Q: The target is DNA phosphorothioation-associated protein 4 from Chloroflexota: MTETELSRSDRVNIDDAVMQIYEDLTKDTNIEQSPFKTYKDVFMFAACLGYRNGSRRQLSSGKKQTIRREVFTENDFSLLKAIAISATRDVDILLHLGDILTIAEEYAHAGIQDLKVHLLGEHGHPLWNLVDLINSTYRRNK

The starting design is an 82-residue minibinder: MSEEEFKKLPPDVRKLVEEILEAGKKVHGYAVALLLVSSGKILPEAKEALKELAEKGKRESKKLAKLVEKLEKEAKERAKRR

Here is the predicted structure of the unmutated complex.
Amino acid sequence: MTETELSRSDRVNIDDAVMQIYEDLTKDTNIEQSPFKTYKDVFMFAACLGYRNGSRRQLSSGKKQTIRREVFTENDFSLLKAIAISATRDVDILLHLGDILTIAEEYAHAGIQDLKVHLLGEHGHPLWNLVDLINSTYRRNK
Amino acid sequence: MSEEEFKKLPPDVRKLVEEILEAGKKVHGYAVALLLVSSGKILPEAKEALKELAEKGKRESKKLAKLVEKLEKEAKERAKRR
Repeated sequence: MTETELSRSDRVNIDDAVMQIYEDLTKDTNIEQSPFKTYKDVFMFAACLGYRNGSRRQLSSGKKQTIRREVFTENDFSLLKAIAISATRDVDILLHLGDILTIAEEYAHAGIQDLKVHLLGEHGHPLWNLVDLINSTYRRNK
Repeated sequence: MSEEEFKKLPPDVRKLVEEILEAGKKVHGYAVALLLVSSGKILPEAKEALKELAEKGKRESKKLAKLVEKLEKEAKERAKRR
């Protein structure tokens, strides 16, 4: 039995096993503790981090949480599409939004573990650990 | 990316793919910096620390969106010619 293309293209899945990480990074009104505004923002960063690290991870067979397609902006989709082109090296992937979202889910599932380690596993507040992570990763000192 | 498969693309499509891949390597960090600065919840010190990357992210996100739109149109045209 195959899923419809519409049902796969209307949301992204988050493995329930990692939802506590998403909550820890968004739930607190103190931005130093919870630097992300929404689950979608955490998802986008995790997907980009997984992509940069070259790590994809298939979601488990267990319970999933979802983020509806409508939460994502045009700029979000442009980035996810670029990631999908890079992962498949196939321009025709752009015709298959469901496959684009699946690739994003797998990169995010891998990247969320690295995000946990860097933001929640180190000393200090998550916000400032995030600033340090971004600066050390994206500012080239050499 | 397979260099043989890549070289068989039409030159203008190949250049567009190269631009998208290169932009993708740069933009994800800039896009996150732009997101944080734009959140309205960010502390002034964090906003200042990320200001330069956020401005780059704004410019590169626009560039990426245009490149992806061009490639989407090409993909749709290829599908129609079949």

Where do they meet?

A: The structures and outcomes here all come from computation, with no experimental measurement behind them. The site is mostly helical, and the binder covers it mainly with its second and third helices. Binder Ile20, Leu64, Leu71 and Ala75 lie along a largely nonpolar stretch of the target that includes Leu79, Ala82, Ile85, Val91 and Leu95. Binder Val32, Leu36, Ala46 and Leu50 meet another patch, around target Phe45, Trp128, Leu130 and Ile134. The target also brings charge to the site, including Arg52, Lys81, Arg89 and Asp92.

Q: The first trial makes the swaps Leu21Arg/His28Ile in the binder's second helix. What happens?

A: Predicted affinity rises sharply, and this becomes the current lead. Arg21 keeps leucine's contact with target Ser86 and trades Ile85 for Arg89, despite the like charges. Ile28 gives up histidine's contact with target Arg52 and its hydrogen bond to Tyr138, settling against Cys48, Tyr51, Leu79 and Ile83. Those mostly nonpolar neighbours plausibly suit isoleucine, but neither swap can be credited alone.

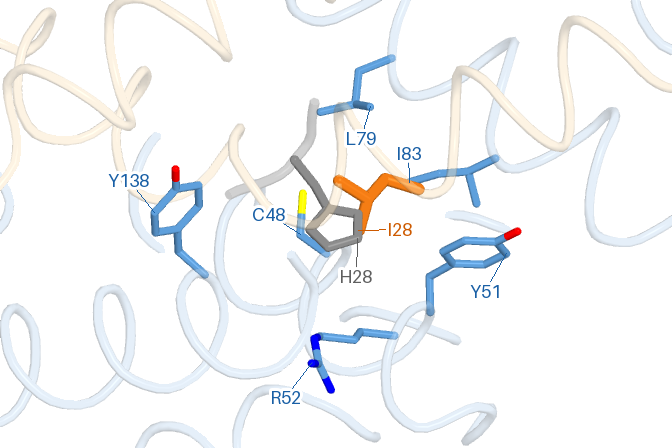
His28Ile, with the old side chain in gray, the new one in orange, and target Cys48, Tyr51, Arg52, Leu79, Ile83 and Tyr138 in blue. Dashes in these pictures mark polar contacts in a single prediction; the text counts only contacts that most of the models share.

Q: What about adding Ala33Ser/Glu45Ile, in the second and third helices?

A: That gives a poorer predicted binder. Ala33 grazes target Ile134, whereas serine finds no lasting partner. Position 45 rests on target Trp128 as either residue, so the greasier side chain gains no new neighbour. Binder Lys41 also loses a hydrogen bond to the backbone of target Thr26. Either swap could be responsible.

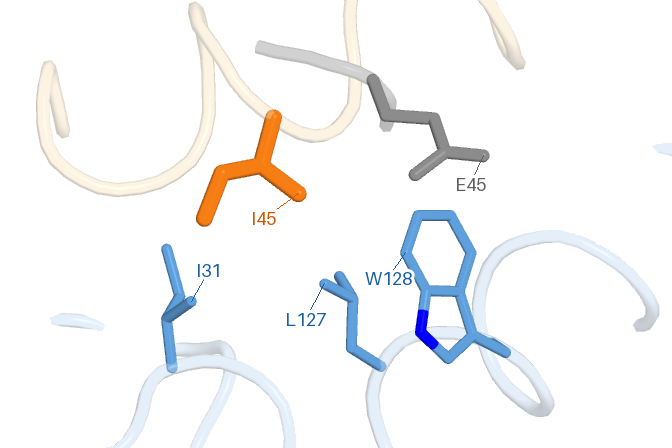
Glu45Ile beside target Ile31, Leu127 and Trp128.

Q: How does Ile28Ser compare with the current lead?

A: It is expected to be a stronger binder, and it is carried forward. Serine stays against target Cys48 and Tyr51, lets go of Leu79 and Ile83, and forms a hydrogen bond to Arg52. The backbone of binder Lys25 bonds to that arginine too. A small polar residue may fit well where nonpolar surface meets a charged group.

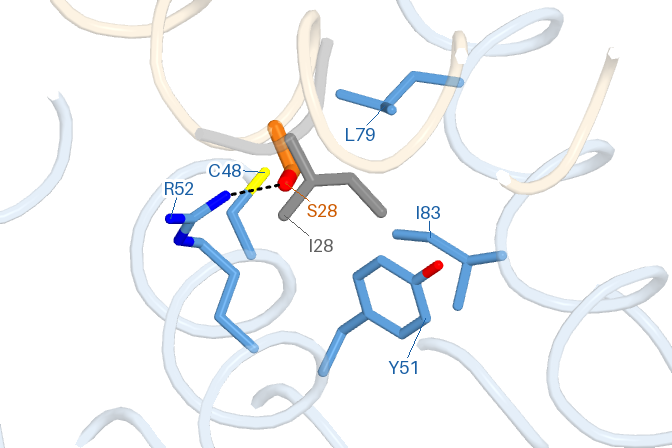
Ile28Ser among target Cys48, Tyr51, Arg52, Leu79 and Ile83.

Q: And Ala75Asn, late in the third helix?

A: Predicted affinity falls steeply. Alanine sits against target Val91 and Leu95. Asparagine hydrogen-bonds to the backbone of that valine but loses the leucine, and binder Leu71 comes off target Ile85. The new bond apparently cannot pay for putting an amide in a nonpolar spot.

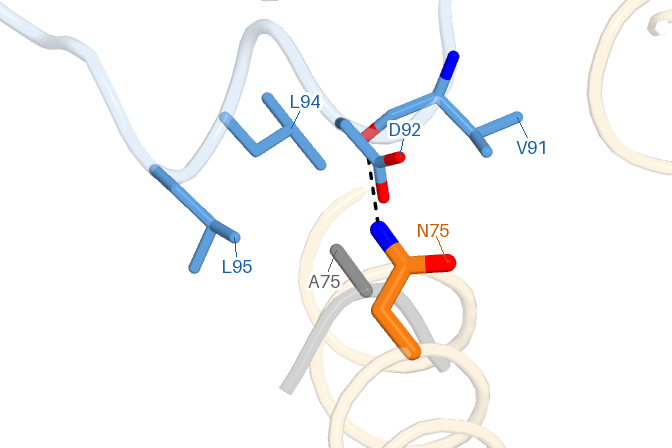
Ala75Asn with target Val91, Asp92, Leu94 and Leu95.

Q: What does Gly24Arg do in the second helix?

A: The design is far inferior by the score. Glycine lies just within reach of target Tyr51, Leu79 and Ala82. Arginine leans on the tyrosine, but binder Lys25 and Ser28 both lose their hydrogen bonds to target Arg52. The helix probably passes too close here to accommodate such a long side chain.

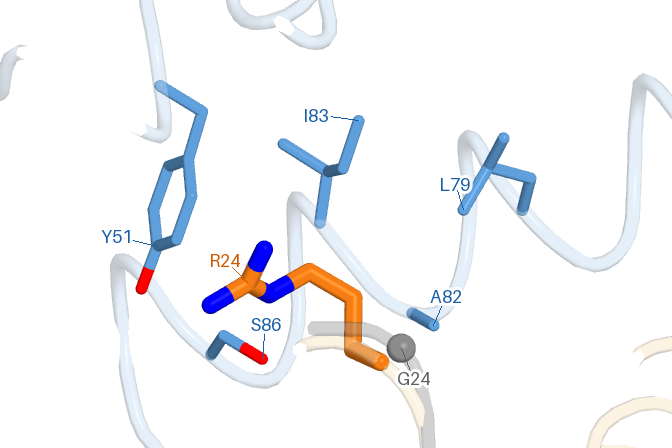
Gly24Arg facing target Tyr51, Leu79, Ala82, Ile83 and Ser86.

Q: Back at position 75, how does Ala75Val fare?

A: It is expected to be a weaker binder. Valine keeps alanine's partners, target Val91 and Leu95, yet binder Ile20 and Leu71 both lose target Ile85. Its branched side chain, less comfortable in a helix, may disturb the packing nearby.

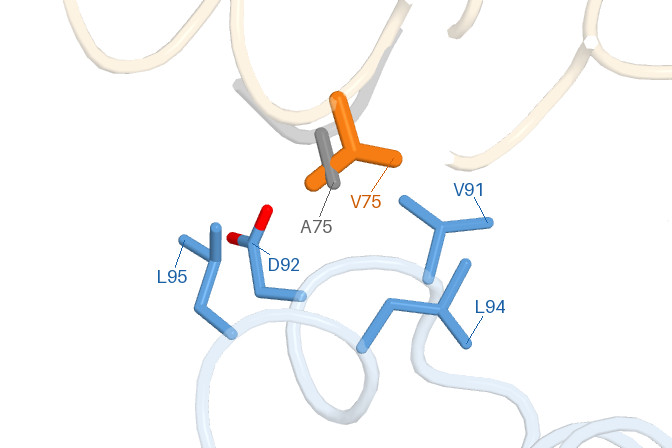
Ala75Val next to target Val91, Asp92, Leu94 and Leu95.

Q: What comes of Phe6Leu/Glu72Ser, in the first and third helices?

A: A much poorer predicted binder. Leu6 touches target Arg89 just as phenylalanine does. Ser72, however, loses glutamate's salt bridge to target Lys81 and only brushes Leu94. The salt bridge from binder Glu18 to target Arg89 also goes, as does the hydrogen bond from binder Ser28 to target Arg52. Removing the charge at 72 is a plausible cause, though the pairing leaves that unproven.

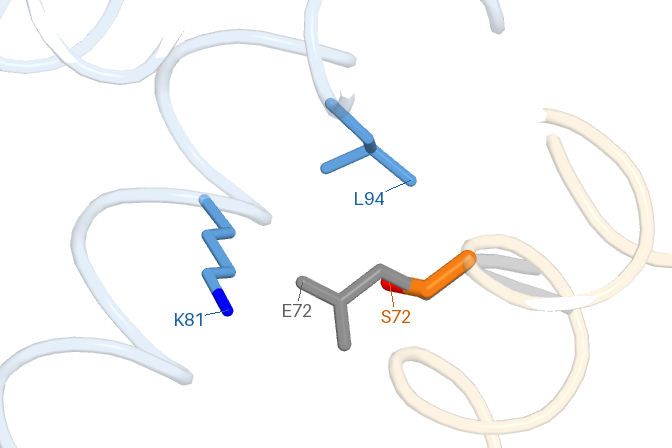
Glu72Ser with target Lys81 and Leu94.

Q: And Ala33Gly by itself?

A: Predicted affinity falls. Both residues only skim target Ile134, so the contacts do not explain it. Glycine's flexibility may make the second helix less stable.

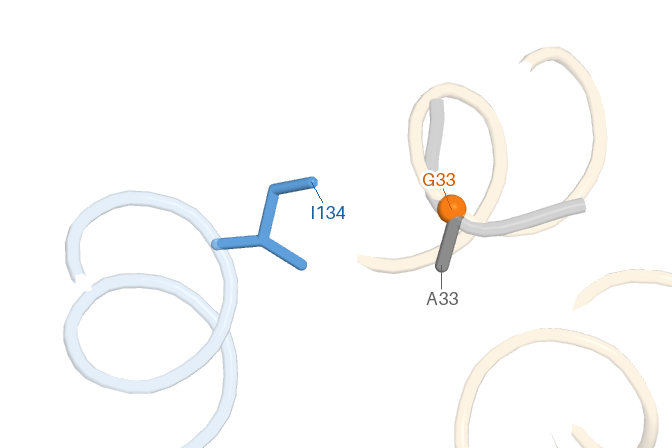
Ala33Gly near target Ile134.

Q: What is the effect of Leu64Phe, in the third helix?

A: The variant is expected to be a much weaker binder. Leucine nestles against target Leu79 and Ala82, while phenylalanine holds no consistent contact. Binder Val27 also loses target Leu79, and binder Ser28 loses target Tyr51. Despite some gains elsewhere, the rigid ring seems unable to use leucine's space.

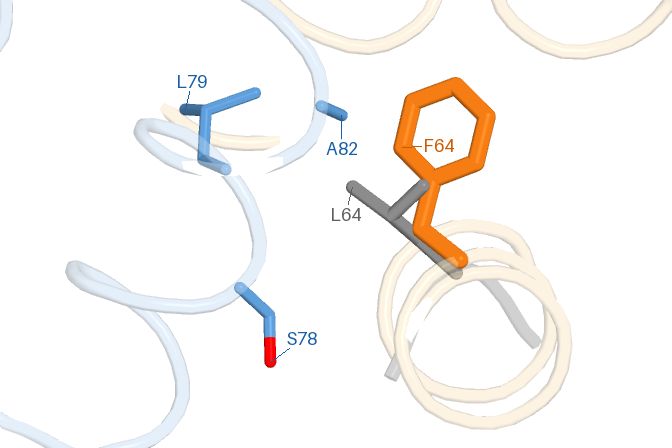
Leu64Phe opposite target Ser78, Leu79 and Ala82.

Q: How about Ile20Asn/Ala33Lys, both in the second helix?

A: By the score, it is far inferior. Asn20 keeps isoleucine's neighbours, target Ala82 and Ile85, and adds a hydrogen bond to the alanine's backbone. Lys33 reaches beyond the old methyl group to lie on target Ile134 and Tyr138. Meanwhile binder Ser28 loses its bond to target Arg52, and binder Leu71 leaves target Leu94. Burying polar groups may cost more than the added contacts return, though each swap's share is unknown.

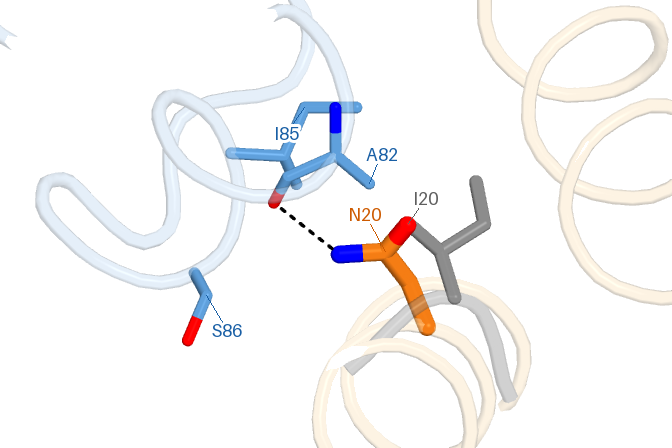
Ile20Asn against target Ala82, Ile85 and Ser86.

Q: And Ile20Glu/Ala65Leu, which also changes the third helix?

A: Predicted affinity falls a long way. Glu20 leaves target Ala82 and Ile85, and its backbone bonds to target Tyr51 instead. Leu65 firms up alanine's faint contact with target Ser78, but binder Glu69 ends up near the like-charged target Glu74. Both trials at position 20 are consistent with a need for a nonpolar residue, although neither isolates it.

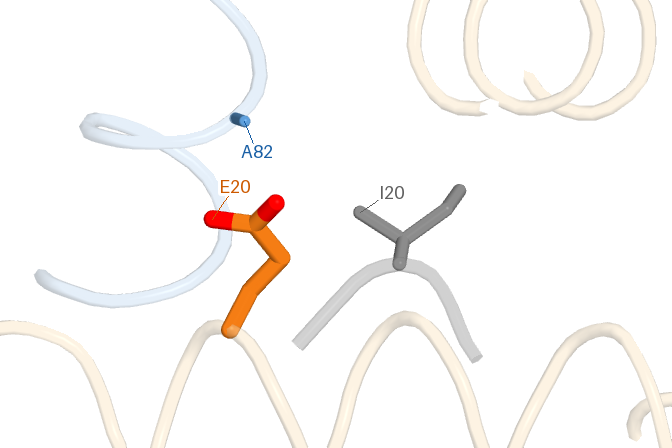
Ile20Glu near target Ala82, with the old binder laid onto the new pose.

Q: What happens with Ala31Trp/Ala75Ile?

A: Predicted affinity is about level, so the current lead stays. On the second helix, Ala31 hardly reaches target Leu79, while tryptophan spreads over Asp41, Met44, Phe45 and Leu79. Ile75 retains target Val91 and Leu95, but binder Leu71 again loses target Ile85, and binder Arg78 loses its salt bridge to target Asp92. A gain at 31 might be offsetting a cost at 75.

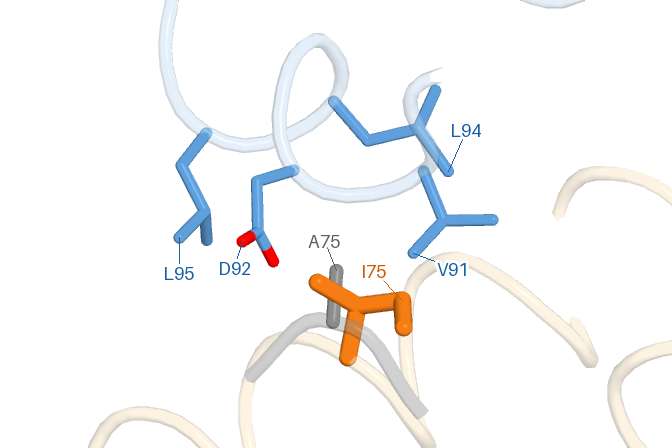
Ala75Ile beside target Val91, Asp92, Leu94 and Leu95.

Q: Where does Arg21Lys/Leu64Tyr land?

A: It is a far poorer predicted binder. Lys21 has only a glancing contact with target Ser86, where arginine rests firmly. Tyr64 loses leucine's hold on target Leu79 and Ala82, and binder Ser28 separates from target Arg52. The resemblance to Leu64Phe suggests that aromatic rings fit badly at 64, though the lysine may contribute.

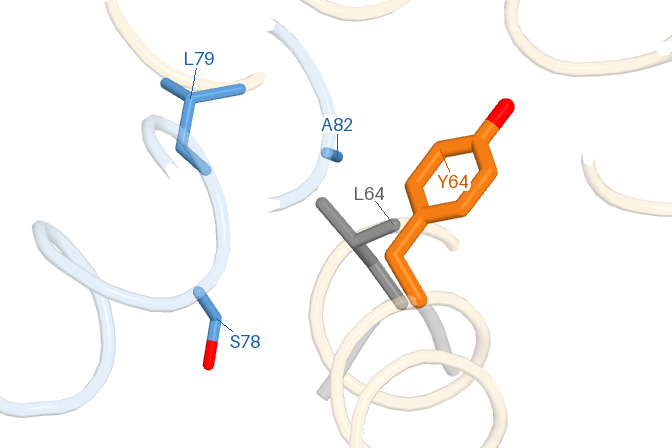
Leu64Tyr with target Ser78, Leu79 and Ala82.

Q: What about Tyr30Glu, in the second helix?

A: This one is inferior by the score. Tyrosine lies against target Tyr138, and glutamate finds no stable contact in its place. Binder Val27 also loses target Leu79, and binder Ser28 its bond to target Arg52. Contact between the two aromatic residues probably helps seat this part of the helix.

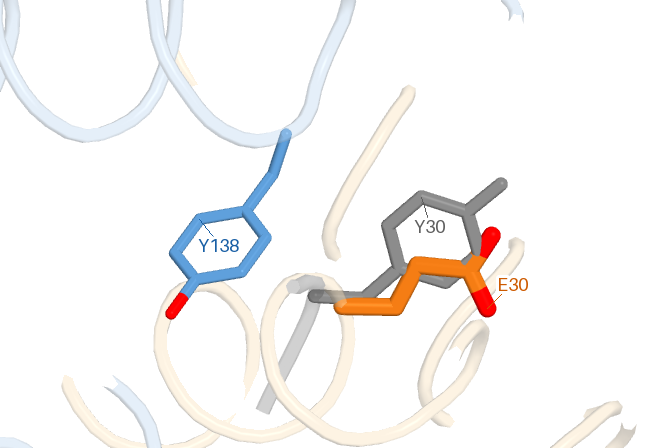
Tyr30Glu beside target Tyr138.

Q: And Val32Met, a little further along?

A: There is no clear change in predicted affinity, and the swap is not kept. Valine touches target Phe36, Phase45's aromatic neighbourhood and Ile134.

Q: What does Gly29Val/Leu35Ile do?Before that, though, which target residues exactly does position 32 touch?

A: Valine's target partners are Phe36, Phe45 and Ile134. Methionine drops Phe36, keeps the other two, and extends to target Cys48, Leu49 and Thr137. The wider reach brings no evident benefit in this design, and the contacts do not show why.

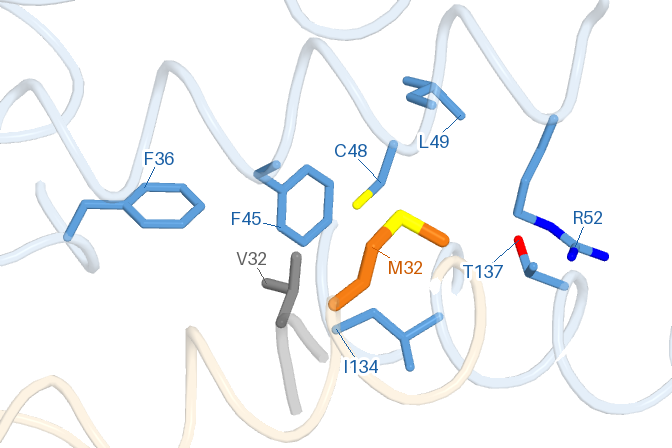
Val32Met among target Phe36, Phe45, Cys48, Leu49, Ile134 and Thr137.

Q: Then how does Gly29Val/Leu35Ile, in the same helix, compare?

A: Predicted affinity rises, and both swaps join the current lead. Gly29 scarcely meets target Arg52 and Ile134, whereas valine rests on Thr137, Tyr138 and Asn141. Ile35 sits more firmly on target Asp41 than leucine does. Binder Lys25 and Ser28 lose their hydrogen bonds to target Arg52, so the pair's added packing seems to outweigh those bonds.

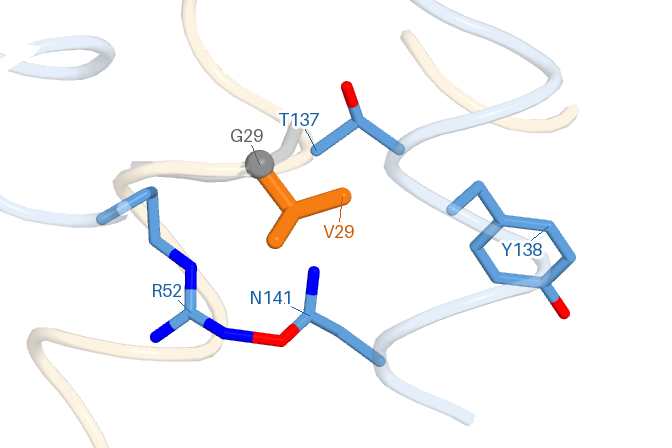
Gly29Val with target Arg52, Thr137, Tyr138 and Asn141.

Q: What does Val32Met do on this background?

A: Here it gives a better predicted binder and is carried forward. Methionine keeps valine's contacts with target Phe45 and Ile134 and adds Cys48 and Leu49. Binder Lys25 regains its backbone bond to target Arg52, and binder Ile35 picks up target Phe36. Since the same swap is neutral with Gly29 and Leu35, its value appears to depend on those neighbours.

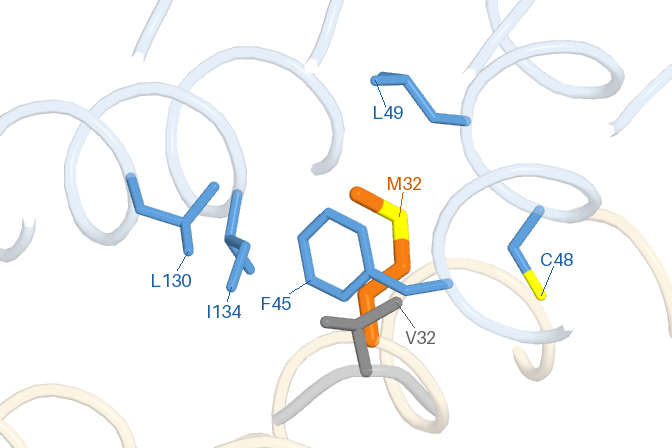
Val32Met against target Phe45, Cys48, Leu49, Leu130 and Ile134.

Q: How does Glu18Trp, early in the second helix, turn out?

A: It is roughly equal by the score, so Glu18 stays. Glutamate forms a salt bridge with target Arg89, and tryptophan has no regular partner. That charge pair seems to contribute little on its own.

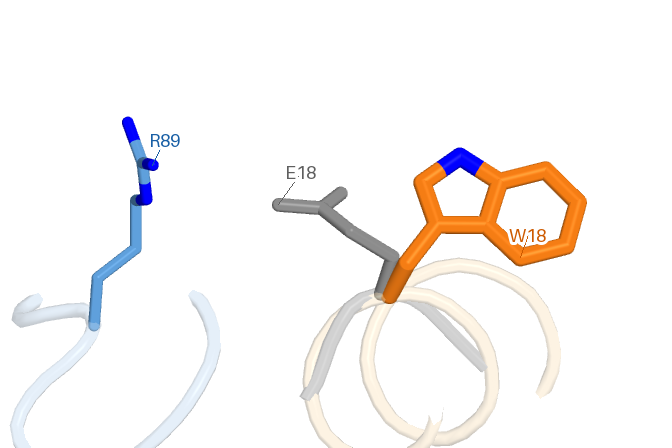
Glu18Trp near target Arg89.

Q: And Met32Glu?

A: The result is expected to be a weaker binder. Glutamate still touches target Phe45 and Ile134, and it gains a salt bridge to Arg52 and a hydrogen bond to the backbone of Leu49. But methionine's packing against target Cys48 and Leu49 is gone, and binder Val29 loses target Thr137 and Tyr138. Stripping water from a charge in this nonpolar pocket probably costs more than the new bonds repay.

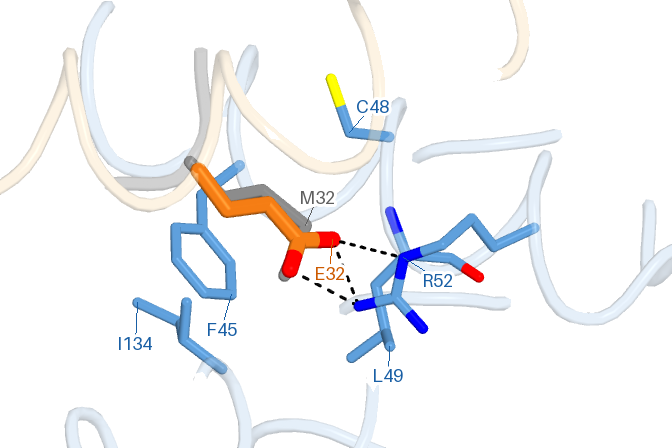
Met32Glu among target Phe45, Cys48, Leu49, Arg52 and Ile134.

Q: Which design is best overall?

A: The one carrying Leu21Arg/His28Ser/Gly29Val/Val32Met/Leu35Ile. It is a far better predicted binder than the start, and its interface is modelled with confidence.

Its sequence is: MSEEEFKKLPPDVRKLVEEIREAGKKVSVYAMALILVSSGKILPEAKEALKELAEKGKRESKKLAKLVEKLEKEAKERAKRR

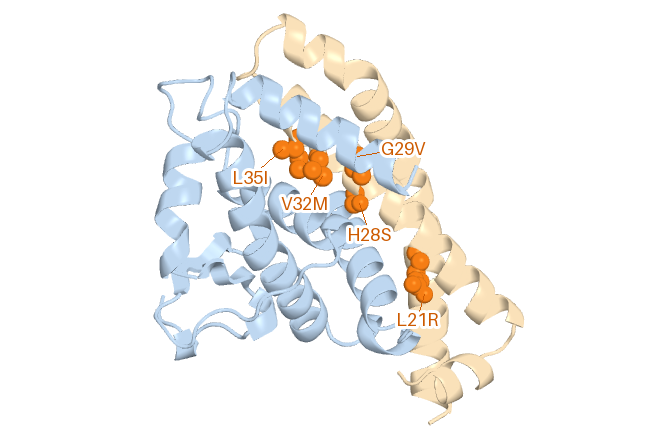
The whole final complex, with the target in pale blue, the binder in pale orange and the side chains that differ from the start as orange spheres.

Q: What does this target want from a binder?

A: The predictions favor nonpolar side chains sized to their spaces. On the binder's second helix, that means Met32 against target Phe45, Cys48, Leu49 and Ile134, supported by the pair Val29 and Ile35. They also favor aromatic Tyr30 on target Tyr138, a small serine at 28 beside target Arg52 and, less certainly, Ile20 on target Ala82 and Ile85. Binder Arg21 belongs to the best design but is never tested alone.

On the third helix, they favor Leu64 against target Leu79 and Ala82, a small Ala75 against target Val91 and Leu95, and probably an acidic residue at 72 to pair with target Lys81.

They disfavor arginine in place of binder Gly24, aromatic rings at 64, asparagine or valine at 75, glycine at 33, glutamate at 30 or 32, and probably polar residues at 20. At the nonpolar positions tried, a new hydrogen bond or salt bridge does not appear to make up for disturbed packing.